Q: The target is YeaE, a putative aldo/keto reductase family oxidoreductase from Escherichia coli. Its sequence: MVGEALTGLRDNVFLVSKVYPWNAGGQKAINACEASLRRLNTDYLDLYLLHWSGSFAFEETVAAMEKLIAQGKIRRWGVF

The starting minibinder: QPEPDLSEEFTLIVPKNSDTAFLVEARDRLWELRPDEPPVEVTGDLAALLARPGPRAPRRFRIDGDFVIEIVPADLQ

Predicted structure:
């Protein structure tokens, strides 16, 4: 639904996705981001928000986000 | 007051050419967000709602009683 609505409009919106706390680091954060990109029918998010709960070491969260930035899948990230 | 459920996943869509943003909850409930106003649950064609023009400005959206998101012009690149 959202992905269809964004067809042809992607460059005209700032797109944010927030994911569950249990996906806030490591490969789980990468996998959750990729799932969101598929649902939204887009190659990137402008802002990726993590519901961070302390379940991951902060360094694991940062490393995952830096990888997503390097891969061009997110432009910015933050914690919710 | 009814409010979006922010404990689950959500998607926030901020059109670069409009004052109005949209929040989609994990259960497909759709909320219209206007600056400095509470969220209003809406129905309808999201594509049509996104097509409405508006000025580009700093935007502060109230999502629930305790959570506010602010989008500034640099974020709307």
């Amino acid at each position: 639904m959202v992905g269809e609505a964004l067809t042809g409009l992607r460059d005209n919106v700032f797109l944010v996705s927030k994911v569950y706390p249990w996906n806030a680091g490591g490969q789980k954060a990468i996998n959750a981001c990729e799932a969101s990109l598929r649902r939204l029918n887009t190659d990137y998010l402008d802002l990726y928000l993590l519901h961070w709960s302390g379940s991951f070491a902060f360094e694991e969260t940062v490393a995952a986000m830096e990888k997503l930035i390097a891969q061009g899948k997110i432009r910015r990230w933050g914690v919710f | 007051q009814p409010e979006p459920d922010l404990s689950e996943e959500f998607t926030l869509i901020v059109p670069k050419n409009s004052d109005t943003a949209f929040l989609v909850e994990a259960r497909d409930r759709l909320w219209e967000l206007r600056p400095d106003e509470p969220p209003v649950e809406v129905t309808g064609d999201l594509a049509a709602l996104l097509a409405r023009p508006g000025p580009r400005a700093p935007r502060r959206f109230r999502i629930d009683g305790d959570f506010v998101i602010e989008i500034v012009p640099a974020d709307l690149q």

A: All structures and outcomes here are computed, and none is measured.

Q: What does p.Glu9Pro + p.Glu32Arg + p.Ala51Ile do? Binder Glu9 rests on target Tyr20 and forms a salt bridge with Arg39; the other two make no steady contact.

A: It is predicted to be beneficial and becomes the working design. Pro9 lies against target Val19 and Tyr20, while binder Glu8 gains a hydrogen bond to Tyr20 and Phe10 reaches target Leu49. Proline may stiffen the loop usefully, though the credit cannot be divided among the substitutions.

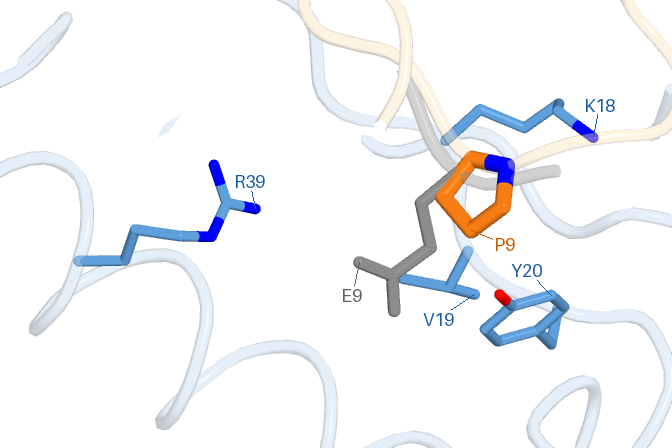
p.Glu9Pro near target Lys18, Val19, Tyr20 and Arg39, with the old side chain gray, the new one orange and target residues blue. Here and below, any dashes link polar atoms that lie close in one sampled model; some don't hold up in repeat predictions, and the text doesn't count them.

Q: What about p.Leu33Met + p.Thr43Ser + p.Gly44Ala, none of which replaces a steady target contact?

A: A large predicted loss. The new residues make no steady contact either, but binder Leu6, Phe10 and Leu46 lose target Phe80, Leu49 and Val2, respectively. Any cause seems indirect.

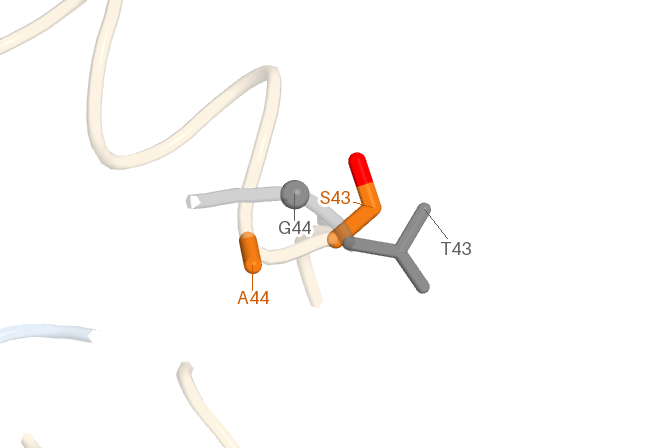
p.Gly44Ala and p.Thr43Ser, with the old binder overlaid on the new pose and no target residue in range.

Q: And p.Leu33Met + p.Gly44Ala + p.Ala47Ile? Only Ala47, in the binder's helix, touches the target, at Ala5.

A: This is computed to be favorable and becomes the working design. Ile47 covers target Val2 as well as Ala5, and Ala44 grazes Met1, Val2 and Ala5. The larger hydrophobic side chain probably fills space against the target helix. Since the previous mutant shares two substitutions, the difference lies in adding Ile47, keeping Thr43, or both.

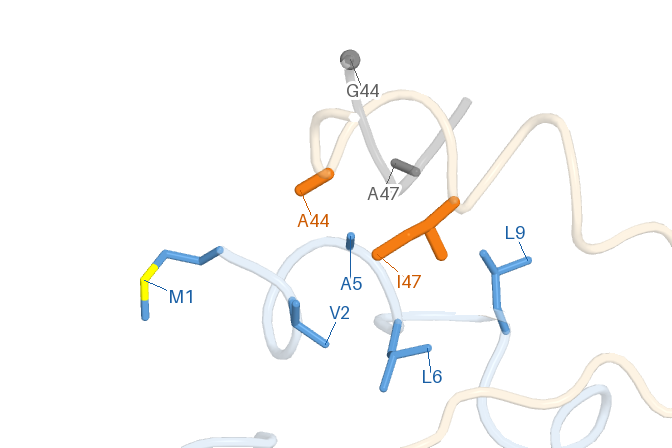
p.Ala47Ile and p.Gly44Ala beside target Met1, Val2, Ala5, Leu6 and Leu9.

Q: How does p.Phe10Gln + p.Pro15Gln + p.Ile51Arg fare? Binder Phe10 pairs backbones with target Lys18 and packs against Lys18, Leu49 and Phe80. Pro15 skims target Asn12 and Val13, where Ile51 now also rests.

A: It is predicted to be strongly deleterious, with no reliable placement on the target. Polar replacements for Phe10 and Ile51 plausibly remove needed hydrophobic packing, but no single substitution can be blamed.

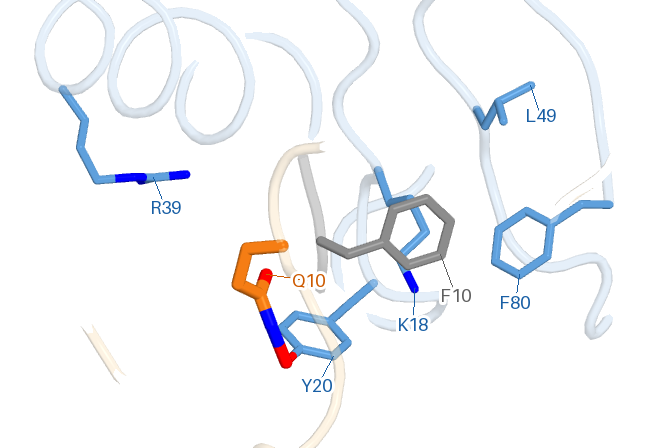
p.Phe10Gln with target Lys18, Tyr20, Arg39, Leu49 and Phe80.

Q: Consider p.Leu6Phe + p.Ile69Ala + p.Asp75Glu. Binder Leu6 hydrogen-bonds through its backbone to target Lys18, Ile69 touches Leu47, and Asp75 lies on Phe14 while forming a salt bridge with Arg76.

A: The result is a predicted loss. Phe6 keeps the backbone bond, but Ala69 and Glu75 hold no steady contact, and binder Arg56 loses its hydrogen bonds to target Asp11 and Asn12. Alanine may be too short, and glutamate may misplace the charge.

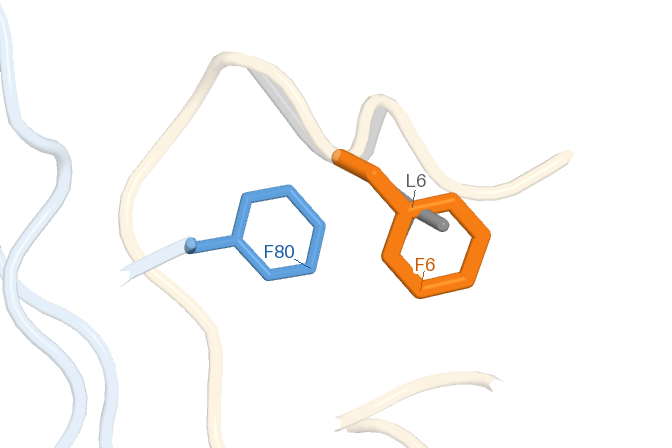
p.Leu6Phe beside target Phe80.

Q: What of p.Leu12Ala + p.Ala44Phe + p.Asp75Ser? Binder Leu12 pairs backbones and packs with target Val16, Ala44 brushes the target's first helix, and Asp75 meets Phe14 and Arg76.

A: This is computed to be highly unfavorable, and the complex cannot be modelled with confidence. Reduced packing at 12, crowding at 44 and a missing charge at 75 could each contribute.

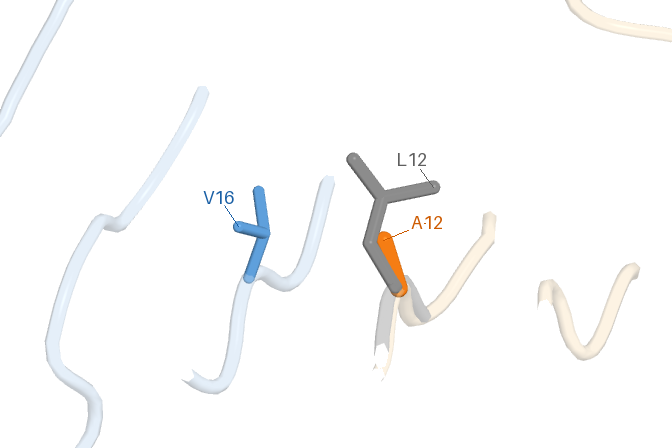
p.Leu12Ala beside target Val16.

Q: Take p.Glu25Trp + p.Ala44Met + p.Asp64Ile. Binder Glu25 touches target Val2 and forms a salt bridge with Arg39, Ala44 lightly meets Met1, Val2 and Ala5, and Asp64 rests on Phe80.

A: The mutant is predicted to be deleterious. Trp25 keeps Val2 and Met44 packs against Met1 and Val2, but Ile64 leaves Phe80. Target Arg39 loses both the salt bridge and a hydrogen bond from binder Thr11, which the extra hydrophobic bulk apparently cannot repay.

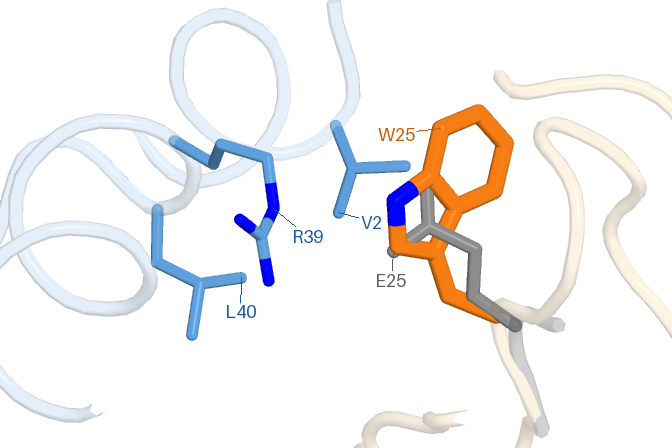
p.Glu25Trp with target Val2, Arg39 and Leu40.

Q: What does p.Phe67Tyr do alone? Binder Phe67 sits against target Leu49 and Phe80.

A: It is computed to be unfavorable. Tyr67 has no steady target contact, and binder Arg56 again loses its hydrogen bonds. The added hydroxyl probably suits this nonpolar patch poorly.

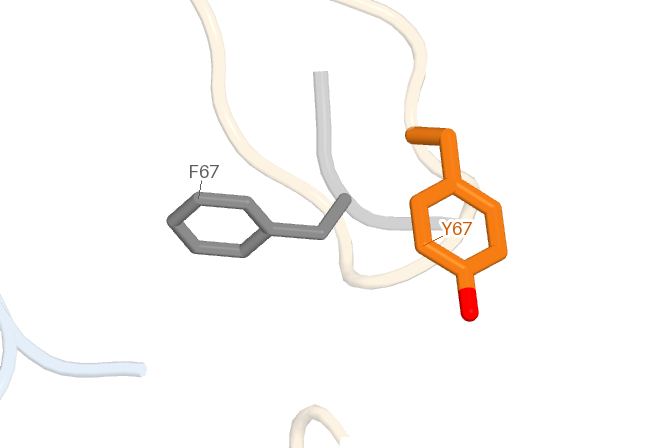
p.Phe67Tyr, with the old binder overlaid on the new pose and no target residue in range.

Q: And p.Ile51Leu? Binder Ile51 lies against target Asn12 and Val13.

A: That brings a large predicted loss. Leu51 touches target Leu9 instead, while binder Ser7, Phe10 and Ile13 lose contacts with target Lys18, Leu49 and Val2, respectively. The two side chains are isomers, so shape, perhaps isoleucine's branch near the backbone, seems to matter beyond hydrophobicity.

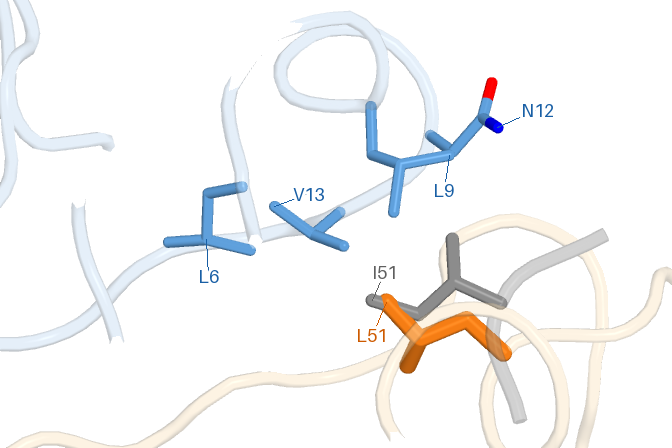
p.Ile51Leu among target Leu6, Leu9, Asn12 and Val13.

Q: What happens with p.Ser7Asn + p.Phe10Gln + p.Ile51Leu? Binder Ser7's backbone hydrogen-bonds to target Lys18, Phe10 contacts Lys18, Leu49 and Phe80, and Ile51 contacts Asn12 and Val13.

A: It is predicted to be strongly deleterious, leaving the binding mode uncertain. Leu51 is costly by itself, so this says little about the other two substitutions.

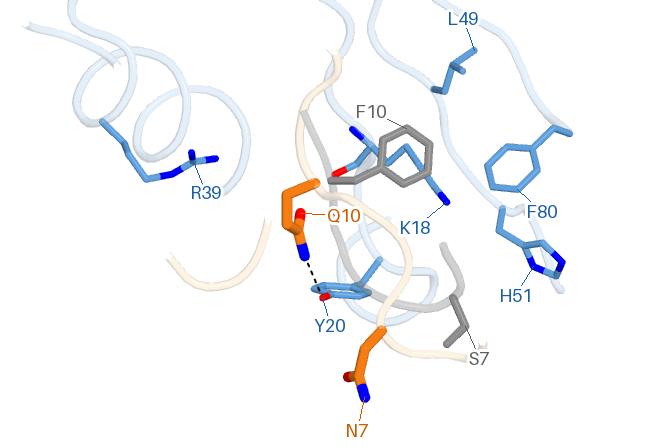
p.Phe10Gln and p.Ser7Asn with target Lys18, Tyr20, Arg39, Leu49, His51 and Phe80.

Q: How about p.Ser7Asp + p.Phe10Ile + p.Asp75Gln? Binder Ser7 and Phe10 both bond to target Lys18, Phe10 also reaches Leu49 and Phe80, and Asp75 engages Phe14 and Arg76.

A: The predicted loss is large, and the binder shifts position. Asp7 finds target Trp22, but Ile10 retains only its backbone pairing and Gln75 has no steady contact. Binder Leu6 and Glu8 also release Lys18. Isoleucine may lack the reach of the aromatic ring, and glutamine cannot form a salt bridge.

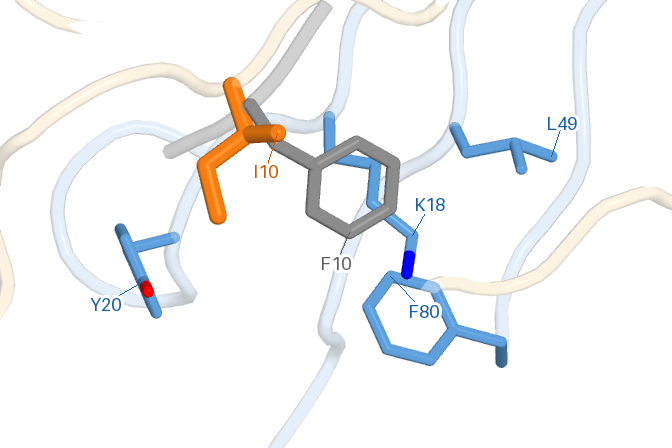
p.Phe10Ile with target Lys18, Tyr20, Leu49 and Phe80.

Q: Consider p.Ser7Ala + p.Pro9Val + p.Phe67Tyr. Binder Ser7 bonds to target Lys18, Pro9 rests on Val19 and Tyr20, and Phe67 on Leu49 and Phe80.

A: This is computed to be highly unfavorable, with no dependable arrangement of the two chains. Tyr67 alone costs less, suggesting that the loop substitutions add harm, perhaps by removing proline's rigidity.

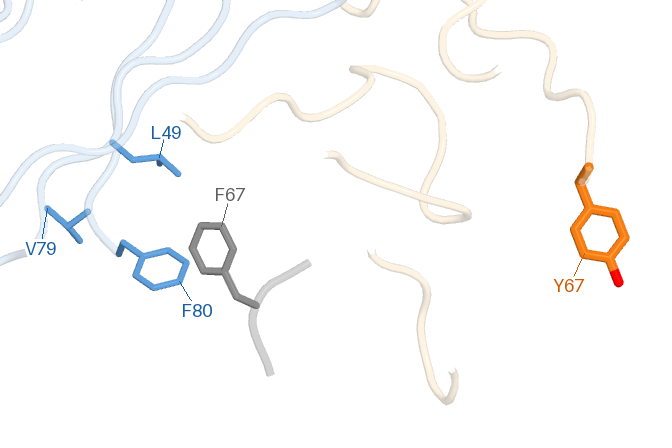
p.Phe67Tyr, with the mutant overlaid on the earlier design's pose beside target Leu49, Val79 and Phe80.

Q: What does p.Ala74Leu do? Binder Ala74 only grazes target Arg76.

A: It is predicted to be deleterious. Leu74 finds no steady partner, and binder Arg56 loses its bonds to target Asp11 and Asn12. The bulk may disturb the loop, though the contacts leave the cause unclear.

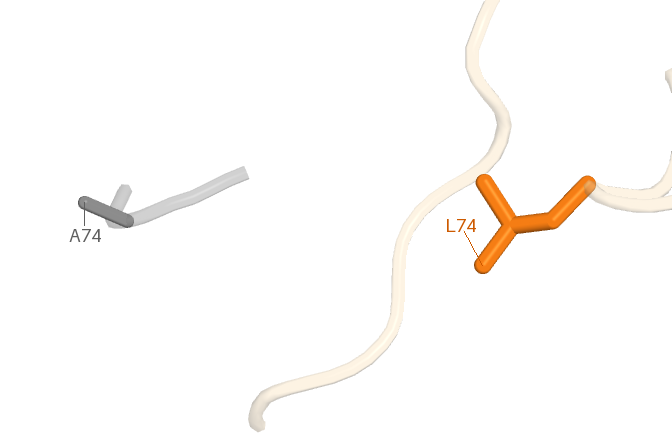
p.Ala74Leu, with the old binder overlaid on the new pose and no target residue in range.

Q: And p.Lys16Val + p.Pro53Asp + p.Ala74Asp? Binder Lys16 hydrogen-bonds to the backbones of target Asp11 and Asn12, packs against Asn12 and Val13, and lies near the like-charged Arg75. Pro53 has no steady contact, and Ala74 skims target Arg76.

A: A large loss is predicted. Val16 keeps the Asn12 and Val13 contacts but drops the Asp11 bond, and neither new aspartate engages the target. Any relief of charge repulsion seems outweighed by that lost bond or by the other loop changes.

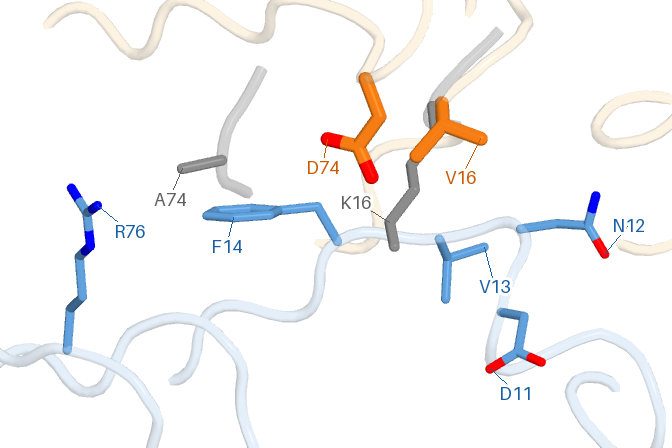
p.Lys16Val and p.Ala74Asp with target Asp11, Asn12, Val13, Phe14 and Arg76.

Q: What of p.Phe10Ile + p.Ile13Gln + p.Arg56Leu? Binder Phe10 contacts target Lys18, Leu49 and Phe80, Ile13 rests on Val2 and Val13, and Arg56 hydrogen-bonds to Asp11 and Asn12.

A: It is predicted to be strongly deleterious, and no trustworthy complex emerges. Losing a ring, a hydrophobic side chain and a hydrogen-bond donor probably weakens several anchors at once.

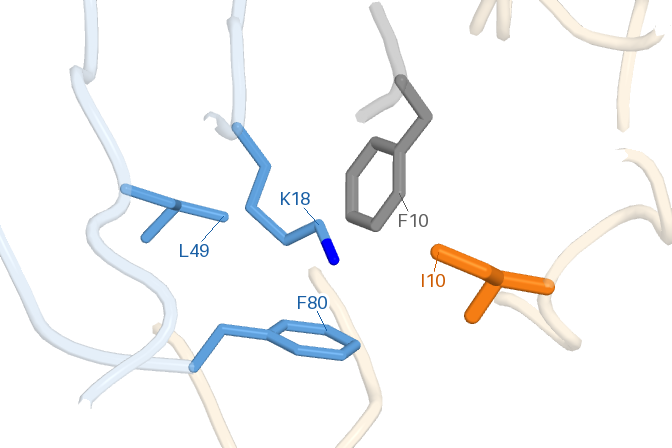
p.Phe10Ile, with the mutant overlaid on the earlier design's pose beside target Lys18, Leu49 and Phe80.

Q: How does p.Asp66Ser fare? Binder Asp66 has no steady target contact.

A: It gives a large predicted gain and becomes the working design. Ser66 makes no steady contact either, but binder Ile63 now meets target Phe80, and Glu70 gains a backbone hydrogen bond to target Arg76. A smaller, uncharged residue in this loop may let the flanking strands settle against the target.

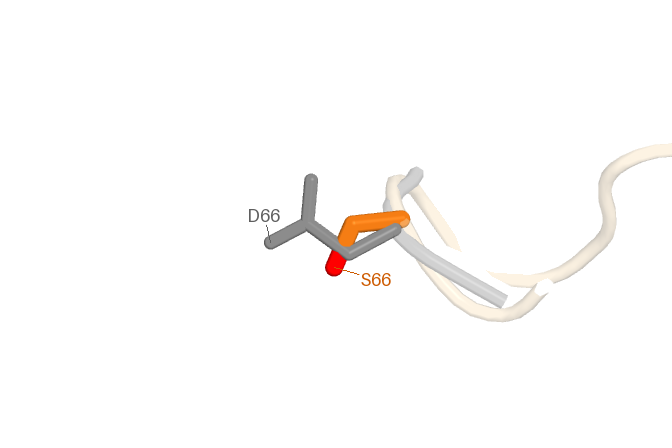
p.Asp66Ser, with no target residue close enough to draw.

Q: And p.Ile13Ser + p.Glu25Asn + p.Val72Ala? Binder Ile13 and Glu25 both touch target Val2, Ile13 also meets Val13, Glu25 pairs with Arg39, and Val72 brushes Arg76.

A: This is computed to be highly unfavorable, and the binder moves. Ser13 makes only glancing contacts, Asn25 and Ala72 make no steady ones, and binder Phe10 loses target Leu49 and Phe80. Less hydrophobic packing and a missing salt bridge are likely causes.

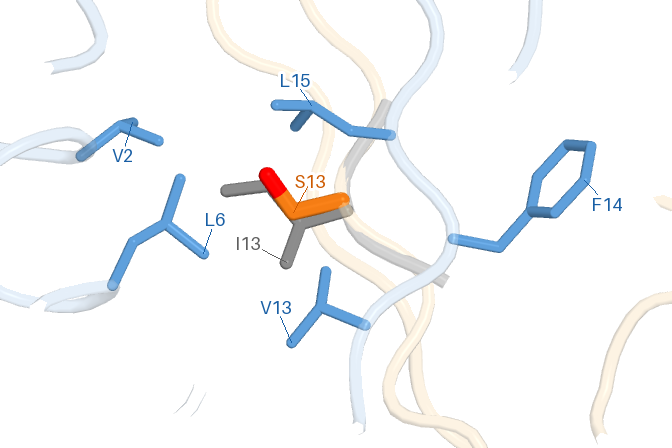
p.Ile13Ser with target Val2, Leu6, Val13, Phe14 and Leu15.

Q: Which design is best overall?

A: The one carrying p.Glu9Pro + p.Glu32Arg + p.Leu33Met + p.Gly44Ala + p.Ala47Ile + p.Ala51Ile + p.Asp66Ser. It has a confidently modelled interface and a large predicted gain over the start: QPEPDLSEPFTLIVPKNSDTAFLVEARDRLWRMRPDEPPVEVTADLIALLIRPGPRAPRRFRIDGSFVIEIVPADLQ

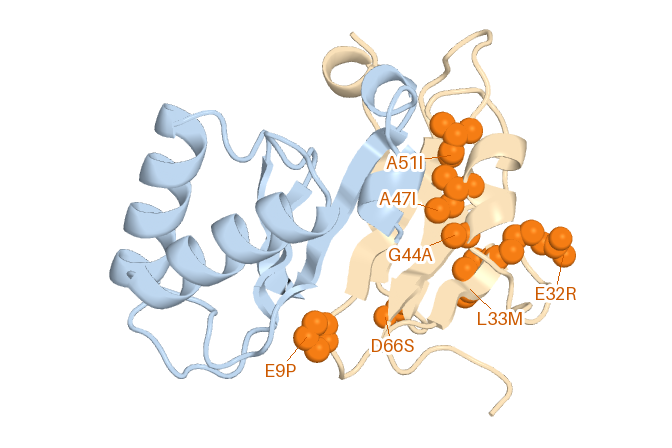
The whole final complex, target pale blue and binder pale orange, with side chains that differ from the start as orange spheres.

Q: What does this target want from a binder?

A: The predictions favor a strand running along the target's own, with binder Phe10, Leu12 and Val14 pairing backbones with target Lys18, Val16 and Phe14. Around it they favor closely fitted nonpolar side chains: phenylalanines at 10 and 67 against target Leu49 and Phe80, Pro9 on Tyr20, Ile13 and Ile47 on Val2, and Ile51 on Asn12 and Val13.

Polar contacts complete the modelled interface. Binder Glu25 and Asp75 pair with target Arg39 and Arg76, while binder Lys16 and Arg56 hydrogen-bond to target Asp11 and Asn12. Serine is preferred over aspartate at binder position 66, even without a steady contact.

The clearest things to avoid are Tyr67, Leu51 and Leu74 in the binder, each predicted to be deleterious alone. Every mutant replacing Phe10, Ile13, Glu25 or Asp75 also brings a predicted loss, though always alongside other substitutions, so the case for keeping each is less direct.